Side-chain changes in a nanobody directed at a bacterial DUF4258 domain-containing protein

The target is a bacterial DUF4258 domain-containing protein with the sequence: MNESCLSIKYTNHAIEFMAKRGITEEEVEFSILKGETIESYPEDKPFPSKLILTFVNGRPIHIVLARDEKSKKCFVVTAYEPTLDKFELNYKTRKRRL

The starting nanobody, numbered sequentially rather than by an antibody scheme, is: EVQLAESGGGLVEPGGSLRLSCAASGRTSSIFYMGWGRQAPGKQRELVATIDRFGITYYVDSVKGRFTISRDNAKNTVYLQMNSLKPEDTAVYYCNAASLWDLIEGPDSWGQGTQVTVSS

Co-folded model of the target and the binder:
Amino acid sequence: MNESCLSIKYTNHAIEFMAKRGITEEEVEFSILKGETIESYPEDKPFPSKLILTFVNGRPIHIVLARDEKSKKCFVVTAYEPTLDKFELNYKTRKRRL
Amino acid sequence: EVQLAESGGGLVEPGGSLRLSCAASGRTSSIFYMGWGRQAPGKQRELVATIDRFGITYYVDSVKGRFTISRDNAKNTVYLQMNSLKPEDTAVYYCNAASLWDLIEGPDSWGQGTQVTVSS
């Protein structure tokens, strides 16, 4: 909970899709600092990961962040803008499938 | 280790449709995303479409509105529905998968490829 990132590395996948989706490193780093963890994946390998929600200028952003708990290095795995076809109005509760 | 098996390629006339399938086997529980790349003769491989474990998709601009990627997690299978095919879509199509480990450390997994030919 009070853990932070001593460093932030972007995977090649994250860089590519941030560019395609118009999401900047500044927005991602703001989100890591100020965002809300809405899901956790403690069994992810090689490191546990989490899904972070933030709003930047009214725009919802989801980030998948993995953290090496030993070194405190963080890895941005991907980032995207969640849509209401998959999420409720709060952008953190997944909709049921019809 | 993940093994990828593509099927569904073939010869089709312009305007036609094909559905590619890729079944993953082995250590499939670790797969973060699956997708498709293609390589035409004399060109670099390009990413065509992906779908991740959250259902978030990507499409290269040249196929948007014509191709649809979908995933059946129970079968560990990804599909590419290709409609309104053009001669420019002619390529070997490769299935692709990556775990979180692959995304952080590399490399990801690729299949052997399936030929798609669009000609009159």

All structures and binding outcomes described here are computed, and none has been measured.

The first change, I104->Q in the binder's CDR3, is predicted to weaken binding greatly. I104 rests against target P46, F47 and F75, whereas the glutamine variant has no reliably modelled pose. A polar amide is probably a poor partner for this nonpolar cluster, and the starting design is retained.

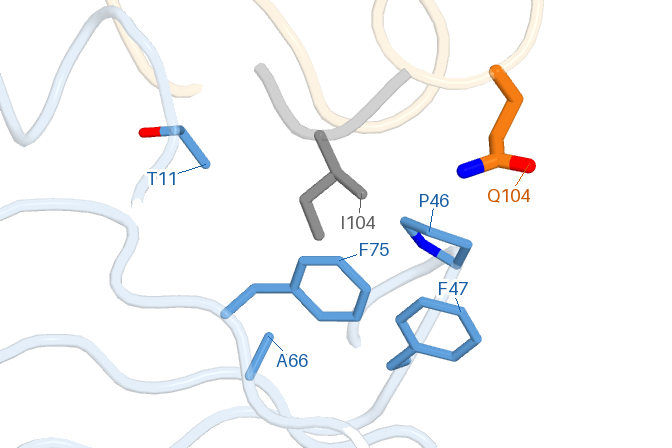
I104->Q overlaid on the earlier pose, with the old side chain gray, the new one orange and target residues, including P46, F47 and F75, blue. Each close-up shows one of several predicted models, with close polar atoms joined by dashes; only those that persist from model to model count as bonds in the text.

The L103->I variant is predicted to bind better and becomes the best design so far. Leucine at this CDR3 position touches only target H13, while isoleucine also reaches T11 and V77. Branching closer to the backbone appears to fit the same nonpolar bulk against more of the target.

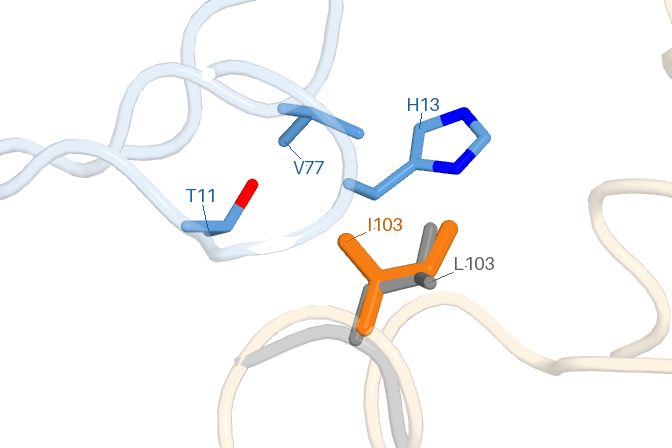
L103->I beside target T11, H13 and V77.

If the binder acquires Y58->F/L100->Y, the complex is expected to be far less stable, so neither change is kept. Beforehand, Y58 in CDR2 lies against target F17 and K20 and hydrogen-bonds to K20, and L100 in CDR3 contacts target D44, K45, P46 and V77. The variant cannot be placed with confidence. The lost hydroxyl, crowding by the larger ring at 100, or both could be responsible.

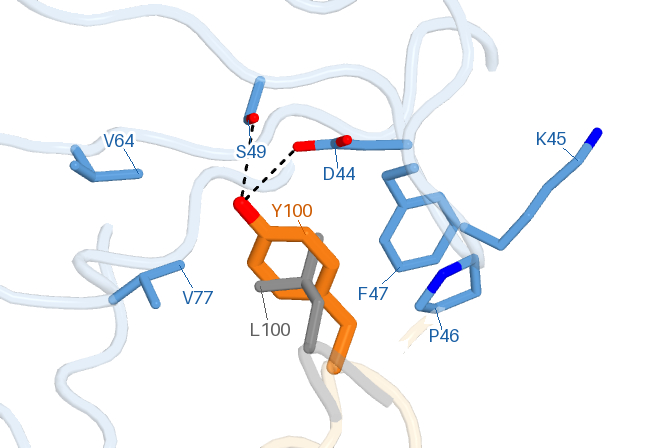
L100->Y among target residues including D44, K45, P46 and V77.

Upon R53->Y in CDR2, the complex is predicted to form far less readily. The arginine makes a salt bridge with target D44 and a hydrogen bond to S49, and no dependable pose emerges without it. Tyrosine cannot supply the positive charge that probably anchors this loop, and R53 stays.

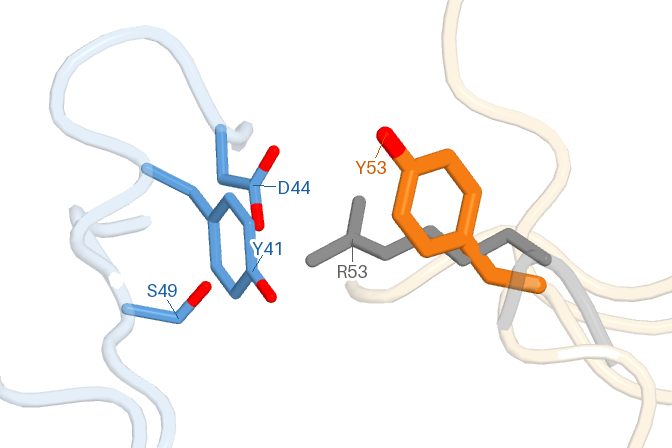
R53->Y beside target Y41, D44 and S49.

When S30->E/Y58->D is introduced into the best design so far, predicted binding holds about steady, and the pair is not adopted. Position 30 in CDR1 has no persistent target contact with either side chain. D58 still lies against target F17 and K20, exchanging the hydrogen bond to K20 for a salt bridge. Binder T57 gains a backbone hydrogen bond to target R21, while framework L47 loses its contact with F17, so gains and losses may cancel.

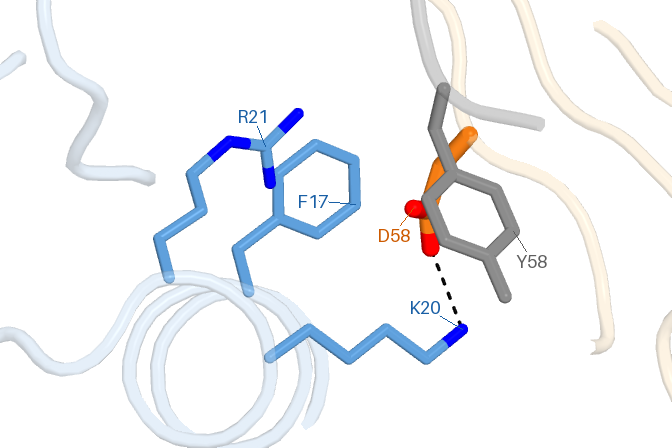
Y58->D beside target F17, K20 and R21.

The CDR2 pair F54->N/Y58->D is predicted to leave binding essentially unchanged and is also set aside. F54 sits against target Y41, V64 and R94, whereas N54 touches Y80 and hydrogen-bonds to R94. D58 again pairs with target K20, and binder W101 gains a packing contact with target K45. The new contacts may roughly make up for the two lost rings.

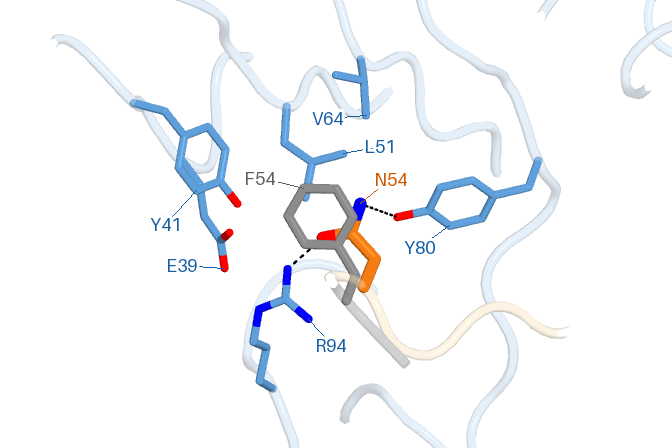
F54->N among target residues including Y41, V64, Y80 and R94.

The I104->S variant is predicted to bind far worse and is dropped. Its position on the target is uncertain. Serine is small and polar, and probably cannot cover target P46, F47 and F75 as isoleucine does.

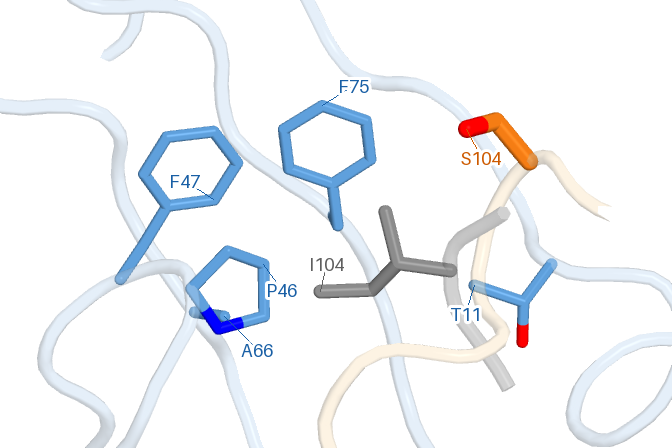
I104->S overlaid on the earlier pose, near target P46, F47 and F75.

With F54->N/I56->V/D102->Q, the complex is expected to be more stable, and all three changes are carried forward. N54 trades the ring's packing for a hydrogen bond to target R94, the smaller V56 in CDR2 keeps the contact with target Y80, and binder W101 again settles against target K45. Position 102 in CDR3 loses a negative charge but makes no lasting contact before or after. The gain cannot be assigned to any one change.

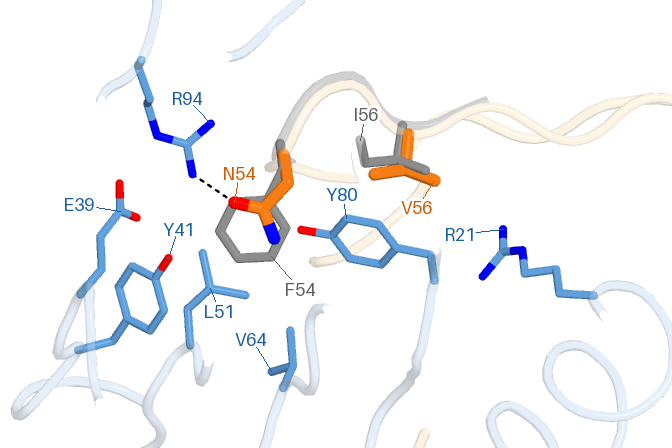
F54->N/I56->V among target residues including Y41, V64, Y80 and R94.

Upon F32->N/R53->N/N54->D, the modelled complex forms far less readily, and the variant is discarded. F32 in CDR1 covers target V64, V77 and T78, R53 engages target Y41, D44 and S49, and N54 bonds to target R94. No clear pose survives their replacement. Removing a nonpolar anchor and a salt bridge together is a plausible cause, although the effects cannot be separated.

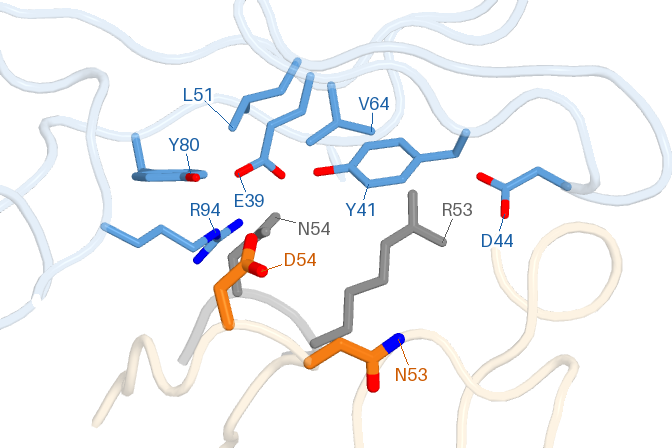
R53->N/N54->D overlaid on the earlier pose, near target Y41, D44 and R94.

When L100->Y/I103->R enters the best design so far, predicted binding declines sharply, and both changes are rejected. L100 touches target D44, I103 touches target T11 and H13, and both meet V77. The variant has no reliable pose, perhaps because the surface around V77 cannot accommodate a bulky ring or a long, charged side chain. Tyrosine at 100 has now appeared in two large predicted losses, though in neither alone.

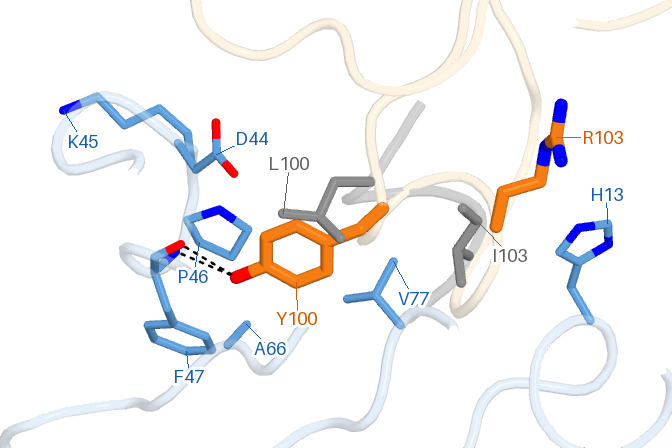
L100->Y/I103->R among target residues including H13, D44 and V77.

I104->T is predicted to weaken binding greatly and is not kept. Threonine branches as isoleucine does, but is shorter and carries a hydroxyl, and the variant cannot be confidently placed. Taken with glutamine and serine, this suggests that target P46, F47 and F75 need substantial nonpolar bulk, and that branching is not enough.

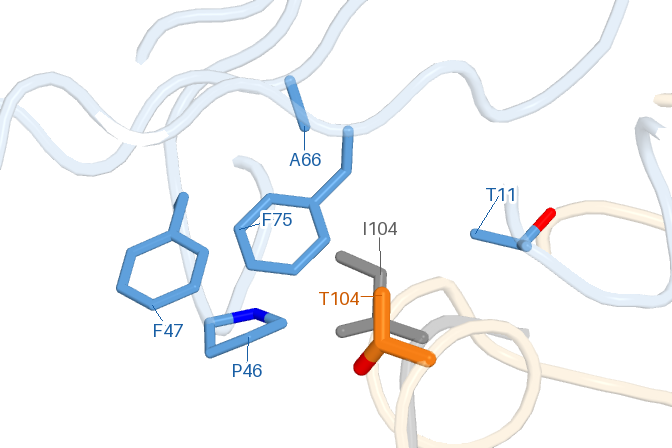
I104->T among target residues including P46, F47 and F75.

The R53->H/N54->W/I103->H variant is predicted to bind far worse and is dropped. Its binding geometry is unresolved. Histidine, shorter than arginine and mostly neutral, is unlikely to preserve the salt bridge with target D44. The rings at 54 and 103 may also disturb the contacts with target R94 and with T11, H13 and V77, respectively.

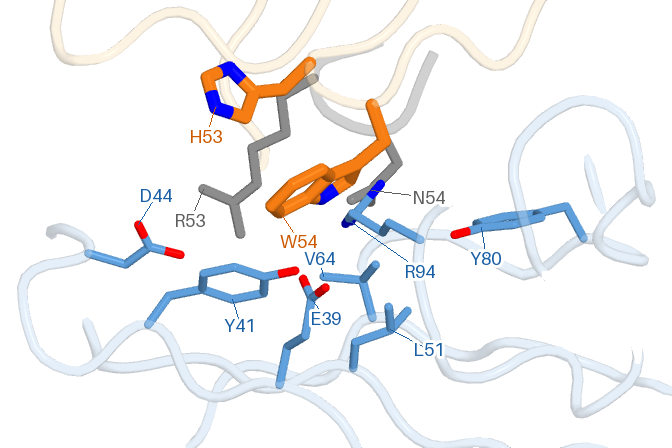
R53->H/N54->W overlaid on the earlier pose, near target Y41, D44 and R94.

If the binder, now carrying N54, acquires R53->Y, the complex is again expected to be far less stable, and arginine is retained. Here R53 leans on target Y41 as well as bonding to D44 and S49. Tyrosine could in principle stack with Y41, but no trustworthy pose results, which again points to the charge and reach of arginine.

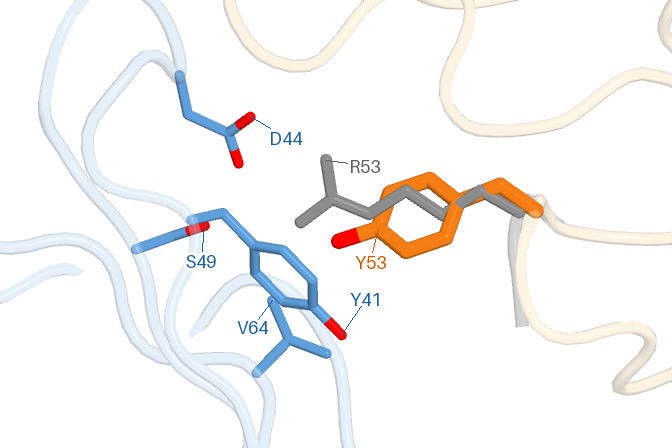
R53->Y beside target Y41, D44, S49 and V64.

Upon D52->S/R53->Q in CDR2, the complex is predicted to form far less readily, so the pair is abandoned. D52 only grazes target T78, whereas R53 holds the salt bridge with target D44, and the variant lacks a well-defined pose. Glutamine can form hydrogen bonds but is uncharged, so the loss fits the other replacements of R53, although D52->S may contribute.

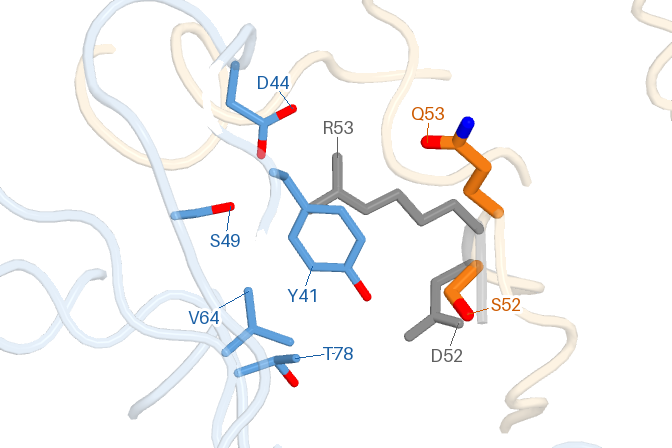
D52->S/R53->Q overlaid on the earlier pose, near target D44, S49 and T78.

When L100->I/P107->V is introduced into CDR3, predicted binding improves, giving a new best design so far. I100 touches target D44 and V77 just as leucine does, and position 107 has no consistent contact in either form. The contacts do not explain the gain, though a closer fit at 100 or a loop freed from proline's constraint might.

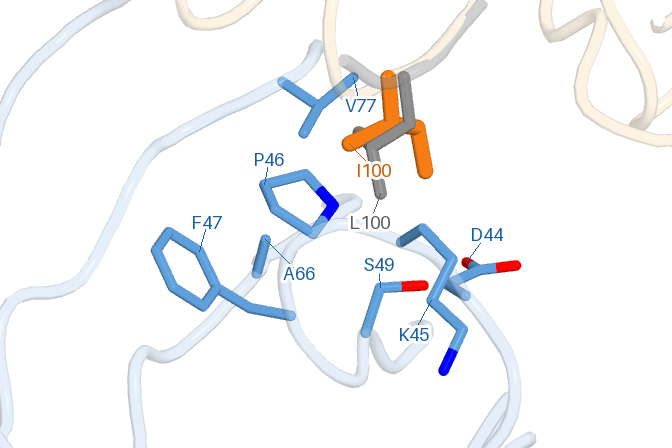
L100->I among target residues including D44, P46 and V77.

V56->N/Y58->F/I103->T is predicted to weaken binding and is not carried forward. All three positions keep their target partners, which are Y80 for 56, F17 and K20 for 58, and T11, H13 and V77 for 103. New hydrogen bonds link binder N56 and the T57 backbone to target R21, and binder N54 to target Y41, but binder I104 loses its contact with target F47. The added bonds may fail to offset poorer nonpolar packing in CDR3.

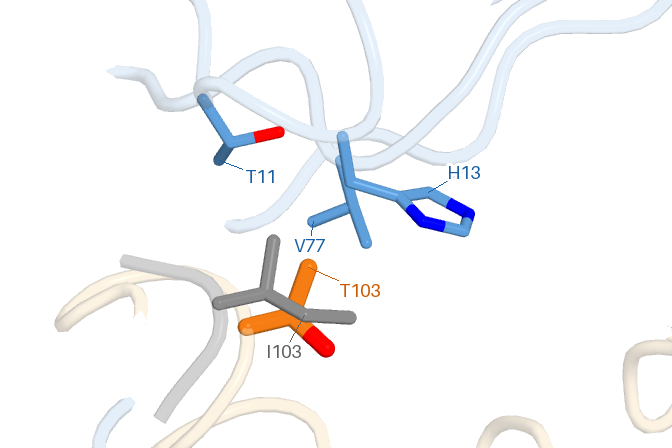
I103->T beside target T11, H13 and V77.

The V56->I/T57->I variant shows no clear predicted gain or loss and is not adopted. Either side chain at 56 rests on target Y80. T57 only brushes target R21, and I57 makes no regular contact, so the extra nonpolar bulk in CDR2 seems to find little to cover.

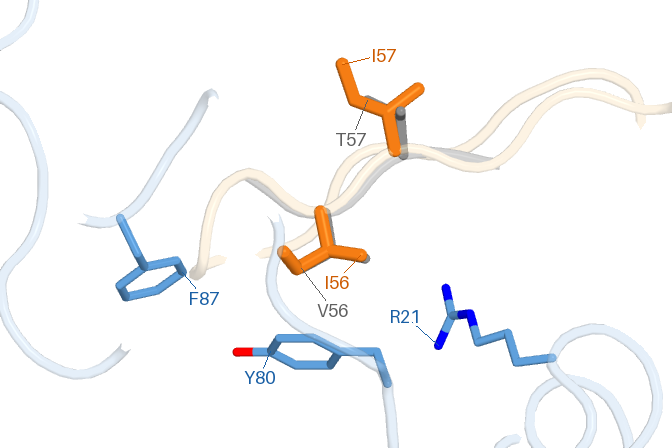
V56->I/T57->I beside target R21, Y80 and F87.

The best design overall carries F54->N/I56->V/L100->I/D102->Q/L103->I/P107->V. It has a confidently modelled interface and is predicted to bind far better than the starting nanobody. Its sequence is: EVQLAESGGGLVEPGGSLRLSCAASGRTSSIFYMGWGRQAPGKQRELVATIDRNGVTYYVDSVKGRFTISRDNAKNTVYLQMNSLKPEDTAVYYCNAASIWQIIEGVDSWGQGTQVTVSS

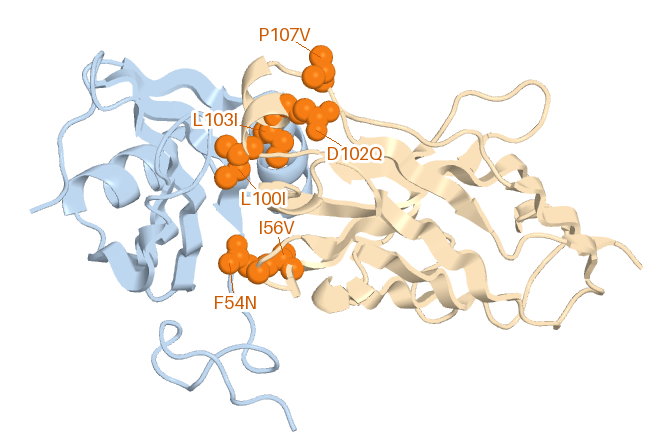
The final complex, with the target pale blue, the binder pale orange and side chains that differ from the start as orange spheres.

Against this target, the predictions favor a binder that combines nonpolar packing with one well-placed positive charge. The clearest preferences are for isoleucine at 104, against target P46, F47 and F75, and arginine at 53, paired with target D44 and contacting Y41 and S49. Isoleucine is favored over leucine at 103, where it spans target T11, H13 and V77. An aliphatic side chain also suits position 100, beside target D44 and V77, although the evidence there comes only from combined changes.

Binder F32 on target V64, V77 and T78, Y33 on H13, L47 on F17, and W101 on K45 and P46 extend the interface, but none is tested alone. Binder positions 54, 56 and 58 appear more permissive, accepting phenylalanine or asparagine, valine or isoleucine, and tyrosine or aspartate, respectively. The predictions argue against replacing R53 or putting a polar residue at 104 and, less directly, against tyrosine at 100 and polar or charged residues at 103. Extra hydrogen bonds do not by themselves ensure stronger predicted binding.